# Reading a Binder Interface Through Its Edits

The target is the EthD domain-containing protein from Helotiales.

Target sequence: MSCATVTILYPSGSDINFDMSYYLSSHMPMLLKSWKSYGLTNYTVSKPAEGPYVCICYLNFSSFEGFKKASEGPERKAIREDVQNYTNSKVVLVPAEVVGSV

Starting binder sequence: SAALLSQLKFIIFTRYFNLYDEILEEAEERGLIGRMVELVRQRNYEELNRILEALEPRARRRARRRRRARRRRAARGGRGARQ

Folding the sequences together gives this model.
């Protein structure tokens, strides 16, 4: 089983708001706690210098199957419902298997 | 098939993360789940994406109604309203 990454993309826009403080202090700690048992090992949050994204988050999972199980698990509802507390952006997840690293 | 339905749900989860339940509910009410599962089997993602895009505005309205109802219950219930 290969490790996996999940890139979380928050598109920018003229009417898009993103509360970075809430995201870092509340949402991401809850997400980590909720998905740790599925193999989520760590995350990195980036603030792009300019568009087209207002925020990019990188999740590292020990396996792609772990993320797939997380997507089917009961914790997903609370994670999904919390998004409205920090952004009105249309968030997209891009899961991928790691095929190389240094 | 259960595997194809699981794959459909995974696609919706990653593409429509904050509308996952609402998209599935709209699709079910319109009788589209069977067709969408068949499109996954055929790997016809262009047509699947068209259906999902058509469902999205309705799912968004459903999510807004659900959010407003939750906030109204929280406001009226005061202390201890969260269950």
């Amino acid at each position: 089983m290969s490790c996996a990454t999940v890139t979380i993309l928050y598109p920018s826009g003229s009417d898009i708001n993103f509360d970075m403080s809430y995201y870092l202090s509340s949402h991401m700690p809850m997400l980590l706690k909720s998905w740790k048992s599925y193999g989520l090992t760590n995350y990195t949050v980036s603030k792009p210098a300019e568009g087209p994204y207002v925020c990019i988050c990188y999740l590292n999972f020990s396996s792609f199957e772990g993320f797939k199980k997380a997507s089917e698990g009961p914790e997903r509802k609370a994670i999904r419902e919390d998004v409205q507390n920090y952004t009105n952006s249309k968030v997209v997840l891009v899961p991928a298997e790691v095929v190389g690293s240094v | 098939s259960a595997a194809l339905l699981s794959q459909l749900k995974f696609i919706i989860f990653t593409r429509y993360f904050n509308l996952y339940d609402e998209i599935l509910e709209e699709a079910e009410e319109r009788g589209l789940i069977g067709r969408m599962v068949e499109l996954v089997r055929q790997r016809n993602y262009e047509e699947l994406n068209r259906i999902l895009e058509a469902l999205e505005p309705r799912a968004r309205r459903r999510a807004r109604r659900r959010r407003r109802a939750r906030r109204r219950r929280a406001a009226r219930g005061g202390r201890g309203a969260r269950q």

Every structure below, and every change in binding, was computed rather than measured, so whether any of these designs really binds is unknown.

## Step 1: F10Y with N18S

Change: F10Y and N18S. Predicted effect on the binder's hold on the target: looser.

The binder's F10 sits in its first helix. In the parent sequence, which here was the starting design, its ring lay against target residues F64, F67, K68, S71 and P95. Y10 kept F67, K68 and P95 but lost F64 and S71. In the loop after that helix, the binder's N18 had made only slight contact with the target, while S18 rested against target V83. The hydrogen bond from the binder's S6 to target E72 also disappeared. Tyrosine's added hydroxyl is polar, which may suit this largely nonpolar site less well, but the two edits came together and neither can be blamed alone. The parent sequence stayed as it was.

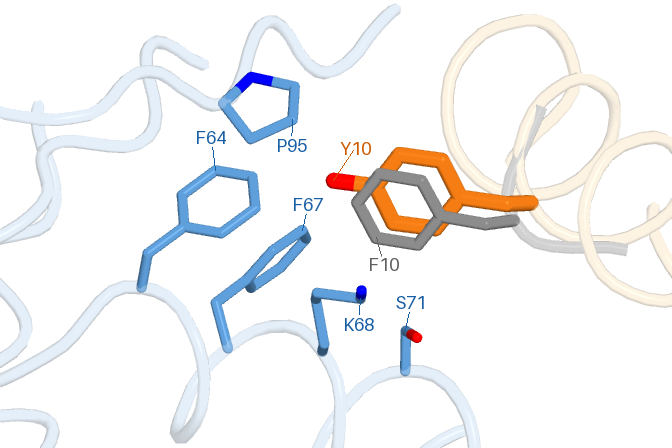
Close-up of F10Y with target residues F64, F67, K68, S71 and P95; the old side chain is gray, the new one orange and the target's residues blue. The close-ups each come from a single predicted structure, whose polar contacts are dashed; the text follows the consensus of the predictions, so the two can differ.

## Step 2: F10D

F10D and its predicted consequence for complex formation with the target: a large loss.

This edit stood alone, so the result belongs to position 10. The parent's F10 had filled a site lined by the target's F64, F67, K68, S71 and P95. The model could not place D10 with any certainty, so no new contacts can be read for it. A likely reason for the loss is that aspartate is small and charged, and so a poor replacement for an aromatic ring beside two target phenylalanines and a proline. The parent sequence was kept.

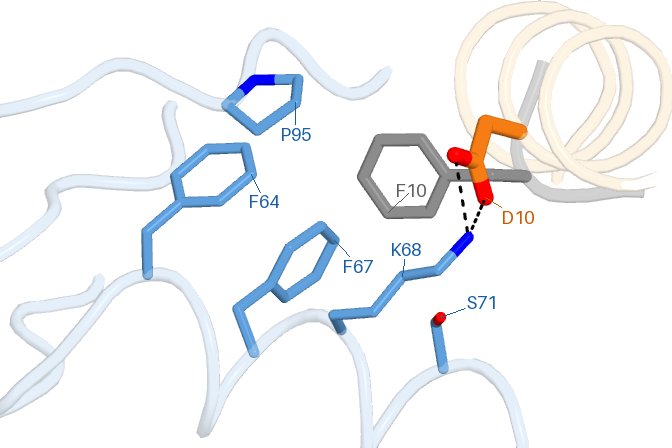
Close-up of F10D with target residues F64, F67, K68, S71 and P95.

## Step 3: F10S

In the F10S variant, the binder's hold on the target was predicted to be much weaker.

This was again a single edit in the binder's first helix, measured against the same parent sequence. The broad contact of F10 with target F64, F67, K68, S71 and P95 gave way to a serine whose position was too uncertain to interpret. Serine carries no charge, so charge cannot be the whole story at this position. The more general inference is that a small polar side chain cannot replace the nonpolar surface of phenylalanine. The starting design remained the parent sequence.

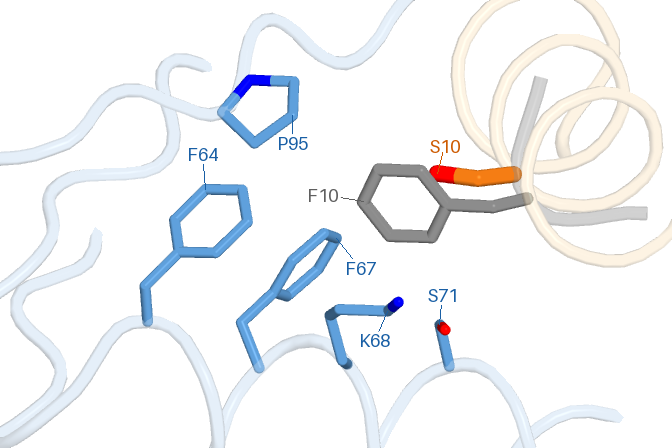
Close-up of F10S with target residues F64, F67, K68, S71 and P95.

## Step 4: R15Q with Y20Q

Change: R15Q and Y20Q. Predicted effect on the binder's hold on the target: tighter.

The binder's R15, near the end of helix 1, had only grazed target K90, V91 and V92, and Q15 did little more. The contacts changed more at position 20, in helix 2. Y20 had lain against target R76, whereas Q20 formed a hydrogen bond to R76 and also touched target R80. Elsewhere, the binder's N18 now rested on target V91, and its R70 formed a salt bridge, a pairing of opposite charges, with target E81. Glutamine's ability to hydrogen-bond with an arginine may have helped, though the two edits were not separated. Both were carried forward in a new parent sequence.

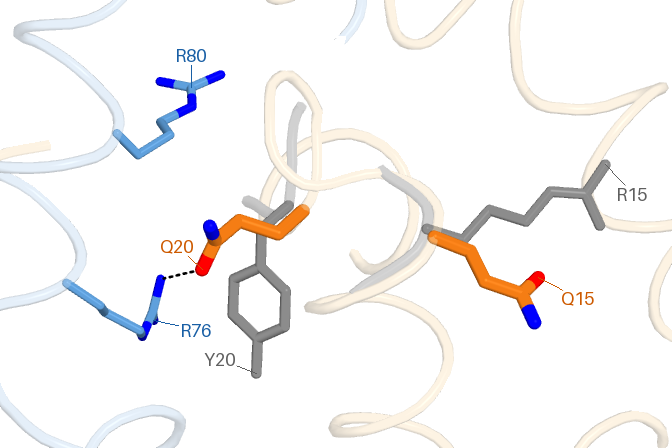
Close-up of Y20Q and R15Q with target residues R76 and R80.

## Step 5: T14S

T14S and its predicted consequence for complex formation with the target: a large loss.

The binder's T14, in helix 1, had touched target F67, L93 and P95 while its backbone hydrogen-bonded with the backbone of L93. S14 kept the backbone bond but lost the side-chain packing. The binder's N18 also lost its side-chain hydrogen bonds to the backbone of target S89 and V91, and Q20 no longer touched target R80. Serine lacks threonine's methyl group, so the missing nonpolar contact is a plausible cause. The lesson is that a preserved backbone bond did not rescue the prediction. The parent sequence from step 4 was retained.

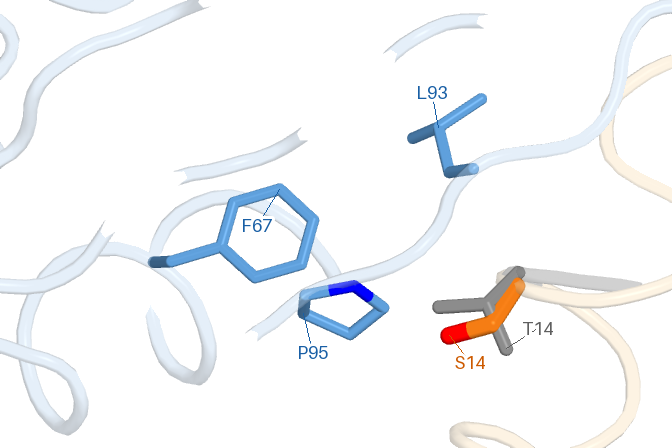
Close-up of T14S with target residues F67, L93 and P95.

## Step 6: F10Y with E22I

In the variant carrying F10Y and E22I, the binder's hold on the target was predicted to be much weaker.

Y10 still lay against target F67, K68 and S71, but no longer against F64 or P95. In helix 2, the binder's E22 had formed a salt bridge with target R80; I22 had no lasting contact with the target. The binder's S6 lost its bond to target E72, and its E56 lost a salt bridge with target K90. Q20 exchanged a hydrogen bond to target R76 for one to R80, and F17 gained a backbone bond with V91. Isoleucine cannot pair with an arginine's charge, which probably contributed, but the shares of the two edits remain unknown. Neither was kept.

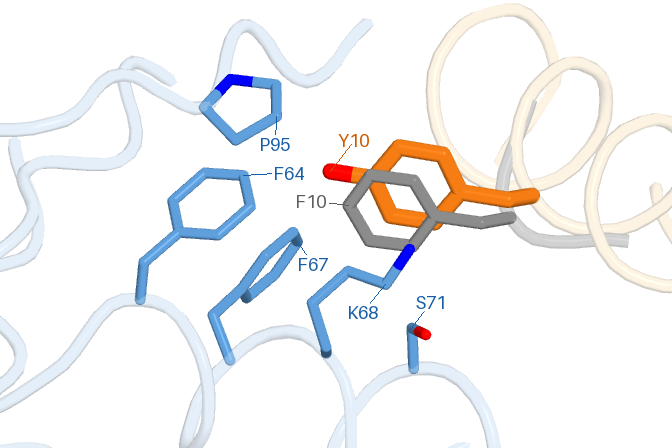
Close-up of F10Y with target residues F64, F67, K68, S71 and P95.

## Step 7: F17A

Change: F17A. Predicted effect on the binder's hold on the target: much looser.

The binder's F17 lies in the loop between helices 1 and 2. In the parent sequence it reached target I79, R80, V83, V91 and L93, bridging a helix and the neighboring loop and strand. A17 still touched V91 and L93 but lost the three helical residues, and the binder's Q20 lost its packing on target R80. Since this was a single edit, the result points to position 17 itself. Alanine is probably too small to cover the nonpolar patch that phenylalanine had filled. The parent sequence did not change.

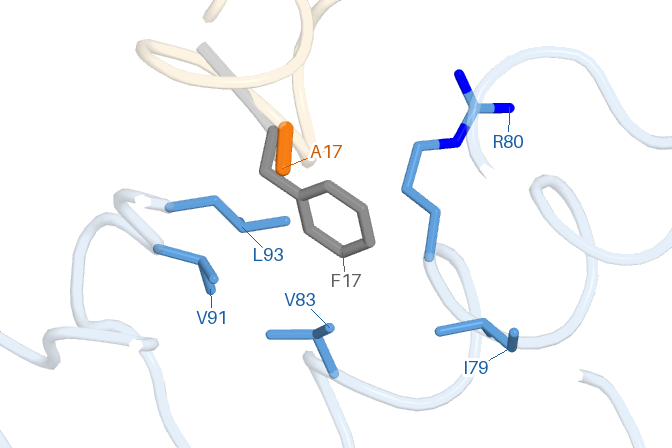
Close-up of F17A with target residues I79, R80, V83, V91 and L93.

## Step 8: R67T with R71L

R67T with R71L and their predicted consequence for complex formation with the target: a loss.

Both positions are in the binder's fourth helix, near target Q84. R67 had hydrogen-bonded to Q84 and packed against it, while T67 made only slight contact. R71 had grazed the same residue, and L71 had no lasting contact at all. The binder's N18 and Q20 also lost their packing on target V91 and R80, respectively. Long, polar arginines seem better able to reach and bond with a glutamine here than threonine or leucine, although the pair was tested only together. The parent sequence kept both arginines.

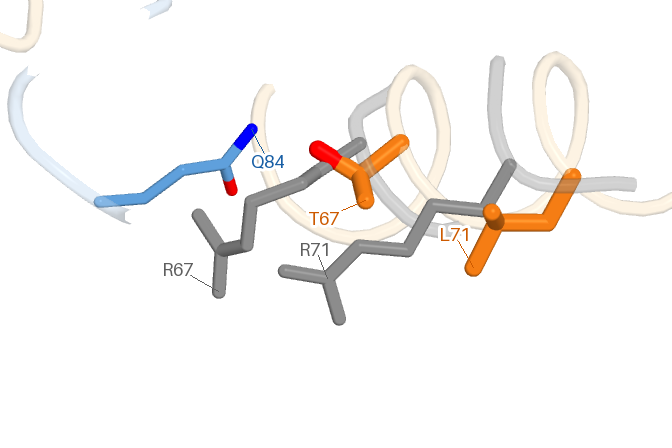
Close-up of R67T and R71L with target residue Q84.

## Step 9: L19Q

In the L19Q variant, the binder's hold on the target was predicted to be about the same.

L19, at the end of the binder's loop, had barely met target R80, and Q19 had no lasting contact. Its neighbors rearranged: the binder's F17 gained a hydrogen bond from its own backbone to R80, and Q20 moved its hydrogen bond from target R76 to R80 while losing its packing there. The binder's D21 lost a salt bridge with R76. These gains and losses may have roughly offset one another, but the contacts do not prove it. With no predicted improvement, L19 stayed in the parent sequence.

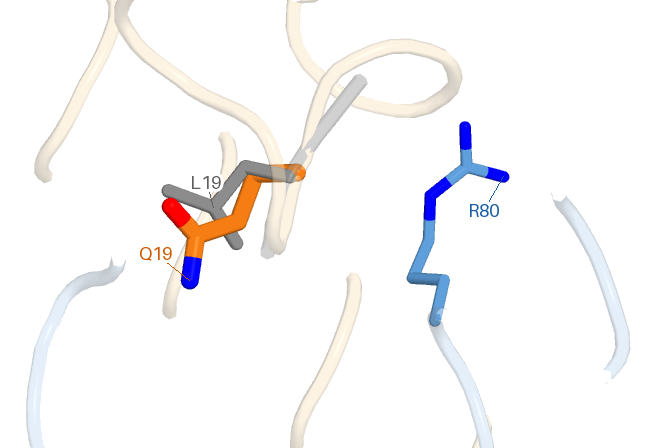
Close-up of L19Q with target residue R80.

## Step 10: F17L with Q83N

Change: F17L and Q83N. Predicted effect on the binder's hold on the target: much looser.

L17 kept contact with target V91 but lost I79, R80, V83 and L93. At the binder's far end, neither Q83 nor N83 had lasting contact with the target. The binder's F13 lost its contact with target L93, and N18 lost its side-chain hydrogen bonds to the backbone of S89 and V91, though it gained packing on R80. Leucine is nonpolar but lacks an aromatic ring, so nonpolar character alone may not be enough at position 17. Q83N makes the attribution less than certain. The parent sequence kept F17 and Q83.

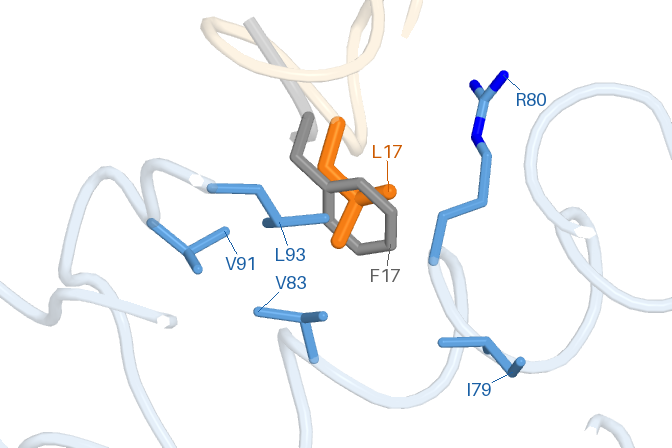
Close-up of F17L with target residues I79, R80, V83, V91 and L93.

## Step 11: S6D with Q15K

S6D with Q15K and their predicted consequence for complex formation with the target: a loss.

The binder's S6, early in helix 1, had hydrogen-bonded to target E72. D6 instead placed a negative charge near that negatively charged glutamate. At position 15, glutamine and lysine alike only grazed target V91 and V92. The binder's N18 lost its contacts with S89 and V91, while R60 gained packing on target K90. Repulsion between D6 and E72 is a reasonable explanation, but Q15K could also have contributed. Both edits were dropped.

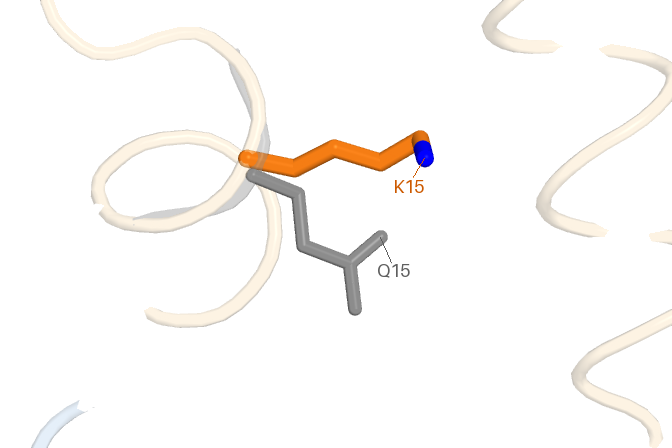
Close-up of Q15K, with no target residue close enough to be drawn.

## Step 12: F10M with L19M

In the variant with F10M and L19M, the binder's hold on the target was predicted to be weaker.

M10 still packed on target F67, K68 and S71, but F64 and P95 were lost. M19, like L19 before it, made only slight contact with target R80. Beyond the edited positions, the binder's N18 lost its packing on V91, Q20 lost its packing on R80, and E22 lost its salt bridge with R80. Methionine is nonpolar but not aromatic, and may cover the site at position 10 less fully than phenylalanine. The paired edit keeps that inference tentative. The parent sequence was unchanged.

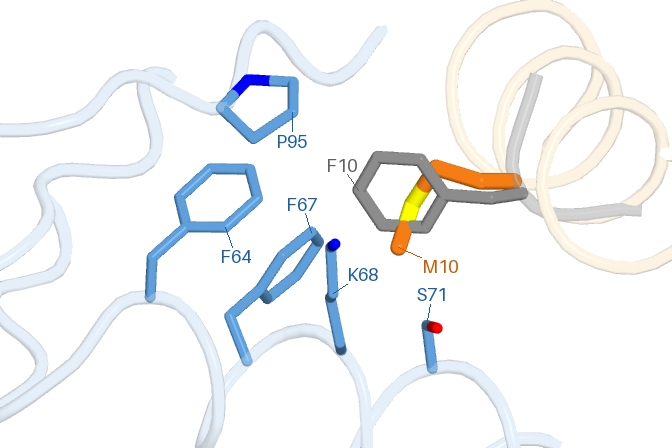
Close-up of F10M with target residues F64, F67, K68, S71 and P95.

## Step 13: N18T with L24I

Change: N18T and L24I. Predicted effect on the binder's hold on the target: tighter.

In the binder's loop, N18 had used its side chain to hydrogen-bond to the backbone of target S89 and V91, and had packed on V91. T18 gave up those contacts and lay against target V83 instead. Neither L24 nor I24, in helix 2, had lasting contact with the target. The binder's R60 gained packing on K90, but Q20 and E22 lost contacts with R80. The contacts do not clearly explain this gain; a tally of hydrogen bonds would have suggested the opposite. Both edits entered the new parent sequence, with their separate effects unresolved.

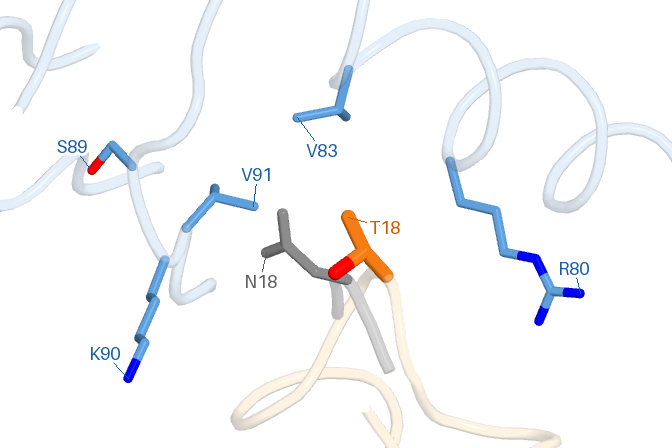
Close-up of N18T with target residues R80, V83, S89, K90 and V91.

## Step 14: F13L with D21E

F13L with D21E and their predicted consequence for complex formation with the target: a loss.

In helix 1, the binder's F13 had packed on target W35, F67, S71 and R76. L13 kept S71 and R76 but lost the two aromatic residues. In helix 2, D21 had packed on and paired with target R80, while E21 formed salt bridges with both R76 and R80. The binder's E22 also regained a salt bridge with R80, but S6 lost its bond to E72 and F10 its contact with S71. The added charge pairing evidently did not make up for the losses, and lost aromatic contact at F13 is a plausible reason. The parent sequence from step 13 stood.

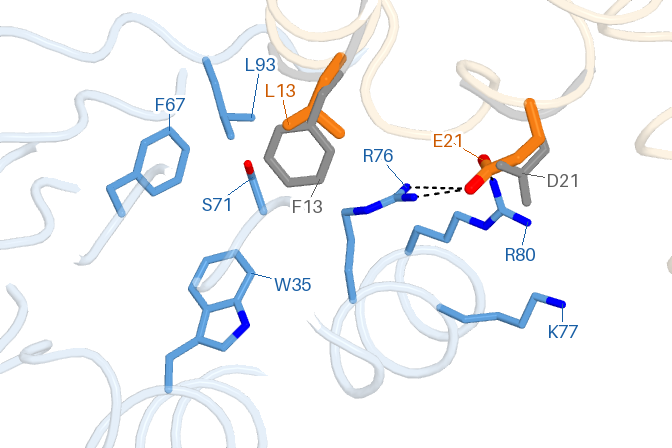
Close-up of F13L and D21E with target residues W35, F67, S71, R76, K77, R80 and L93.

## Step 15: R64A

In the R64A variant, the binder's hold on the target was predicted to be about the same.

R64 is in the binder's fourth helix, and it had no lasting contact with the target. Neither did A64. Removing a large, charged side chain therefore took nothing visible from the interface, which fits the flat prediction. Helix 4 does contribute contacts, but not from every position. R64 remained in the parent sequence.

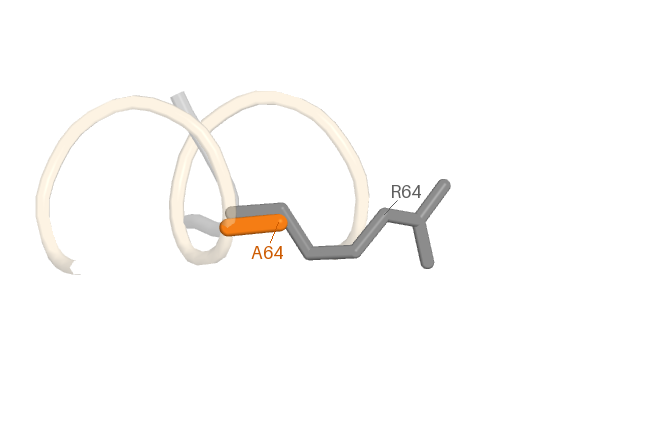
Close-up of R64A, with no target residue close enough to be drawn.

## Step 16: F17Y with E22N

Change: F17Y and E22N. Predicted effect on the binder's hold on the target: looser.

Y17 preserved most of the loop residue's contacts, touching target R80, V83, V91 and L93, but lost I79. In helix 2, E22 had only grazed target R80 in this parent sequence, and N22 had no lasting contact. The binder's Q20 gained a hydrogen bond to R80, while D21 lost its packing there. Tyrosine keeps the aromatic ring but adds a polar hydroxyl, which may be unwelcome near the target's nonpolar side chains. Asparagine also removes a negative charge near an arginine, so the cause stays shared. Neither edit was carried forward.

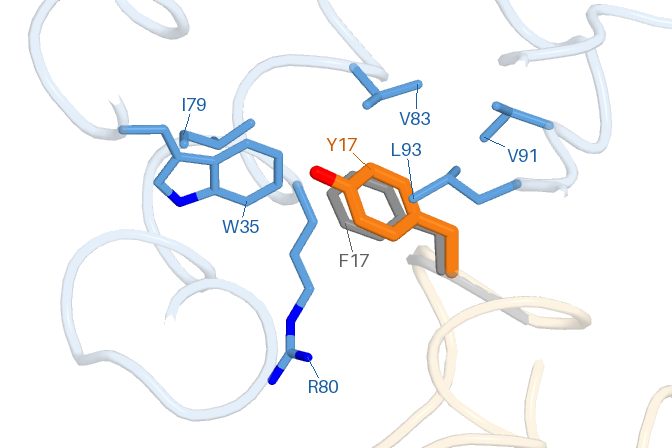
Close-up of F17Y with target residues W35, I79, R80, V83, V91 and L93.

## Step 17: Q20Y with E56R

Q20Y with E56R and their predicted consequence for complex formation with the target: a loss.

Y20 packed on target R76 where Q20 had hydrogen-bonded to it. In helix 4, the binder's E56 had formed a salt bridge with target K90; R56 still packed on K90, but now set one positive charge beside another. The binder's R60 lost its packing on K90, while Q15 gained a side-chain hydrogen bond to the backbone of L93. Replacing attraction with repulsion at K90 offers a simple explanation, though Q20Y may have mattered too. The parent sequence kept Q20 and E56.

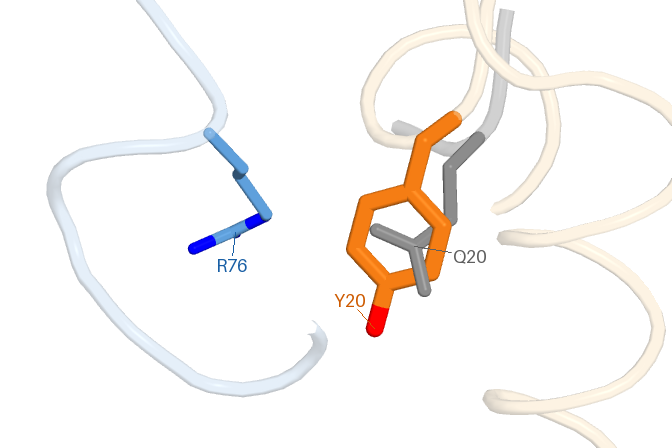
Close-up of Q20Y with target residue R76.

## Step 18: F13D with D21A

In the variant with F13D and D21A, the binder's hold on the target was predicted to be much weaker.

D13 formed a salt bridge with target R76 but lost the packing on W35, F67 and S71. A21 only grazed target R80, where D21 had packed and formed a salt bridge. The binder's T14 and T18 gained packing on F67 and R80, respectively, but S6 lost its bond to E72 and F10 its contact with S71. One new charge pair apparently could not replace both an aromatic contact and an existing charge pair. The edits' individual costs cannot be separated. The parent sequence was retained.

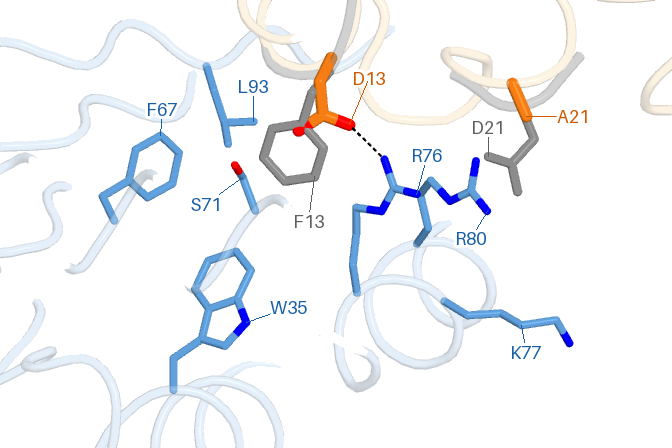
Close-up of F13D and D21A with target residues W35, F67, S71, R76, K77, R80 and L93.

## Step 19: L19A

Change: L19A. Predicted effect on the binder's hold on the target: tighter.

L19 had no lasting contact with the target in this parent sequence, and A19 only grazed R80. The clearer changes were in its neighbors. The binder's T18 gained a hydrogen bond from its backbone to R80, Q20 gained packing on R76, and E22 gained a salt bridge with R80, although D21 lost its packing on R80. A smaller side chain may have let the neighboring residues settle better, but that remains an inference. As a single edit, L19A earned the predicted gain itself and entered the parent sequence.

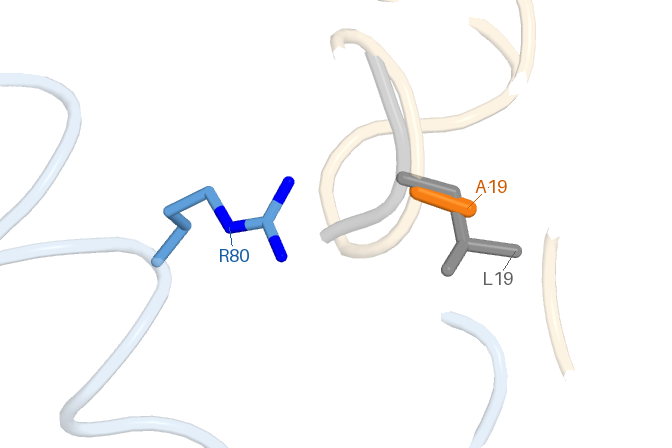
Close-up of L19A with target residue R80.

## The final design

The overall best design was the one from step 19. It carried R15Q, Y20Q, N18T, L24I and L19A, and its predicted hold on the target was far stronger than that of the starting design.

Final binder sequence: SAALLSQLKFIIFTQYFTAQDEIIEEAEERGLIGRMVELVRQRNYEELNRILEALEPRARRRARRRRRARRRRAARGGRGARQ

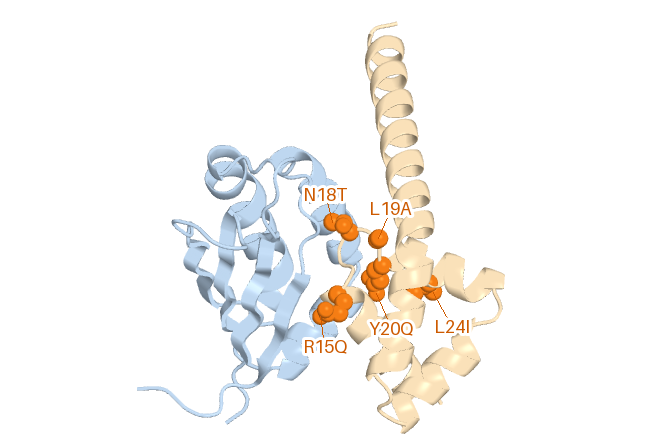
The whole final complex, with the target pale blue, the binder pale orange, and the side chains that differ from the start shown as orange spheres.

## What this target wants from a binder

The predictions favor a nonpolar, aromatic core. Phenylalanine at binder position 10 covers target F64, F67, K68, S71 and P95. Aspartate and serine each failed badly there on their own, and tyrosine and methionine fared worse in paired edits. Phenylalanine is also favored at position 17, against target I79, R80, V83, V91 and L93. Alanine alone was much worse, while leucine and tyrosine also lost ground in pairs. At position 13, phenylalanine beside W35 and F67 looks preferable to leucine or aspartate, though both of those trials also changed D21.

Position 14 favors threonine: its backbone bonds with L93, but its side chain appears to matter as well. Position 19 favors a small alanine, even though it touches the target little.

Around this core, the predictions favor matching the target's charges. Acidic residues at binder positions 21 and 22 can pair with target R76 or R80, and E56 can pair with K90. Glutamine at position 20 suits R76, though it was never tested alone. S6 is a better neighbor for E72 than aspartate appears to be, and R67 and R71 are worth keeping near Q84. These charge and polar lessons rest on paired edits and deserve more caution.

The main things to avoid are small or charged replacements in the aromatic core, and like charges facing E72 or K90. Hydrogen bonds should not simply be counted, either: N18T, together with L24I, was predicted to help despite losing some. And where a side chain has no lasting contact, as at R64, changing it may achieve very little.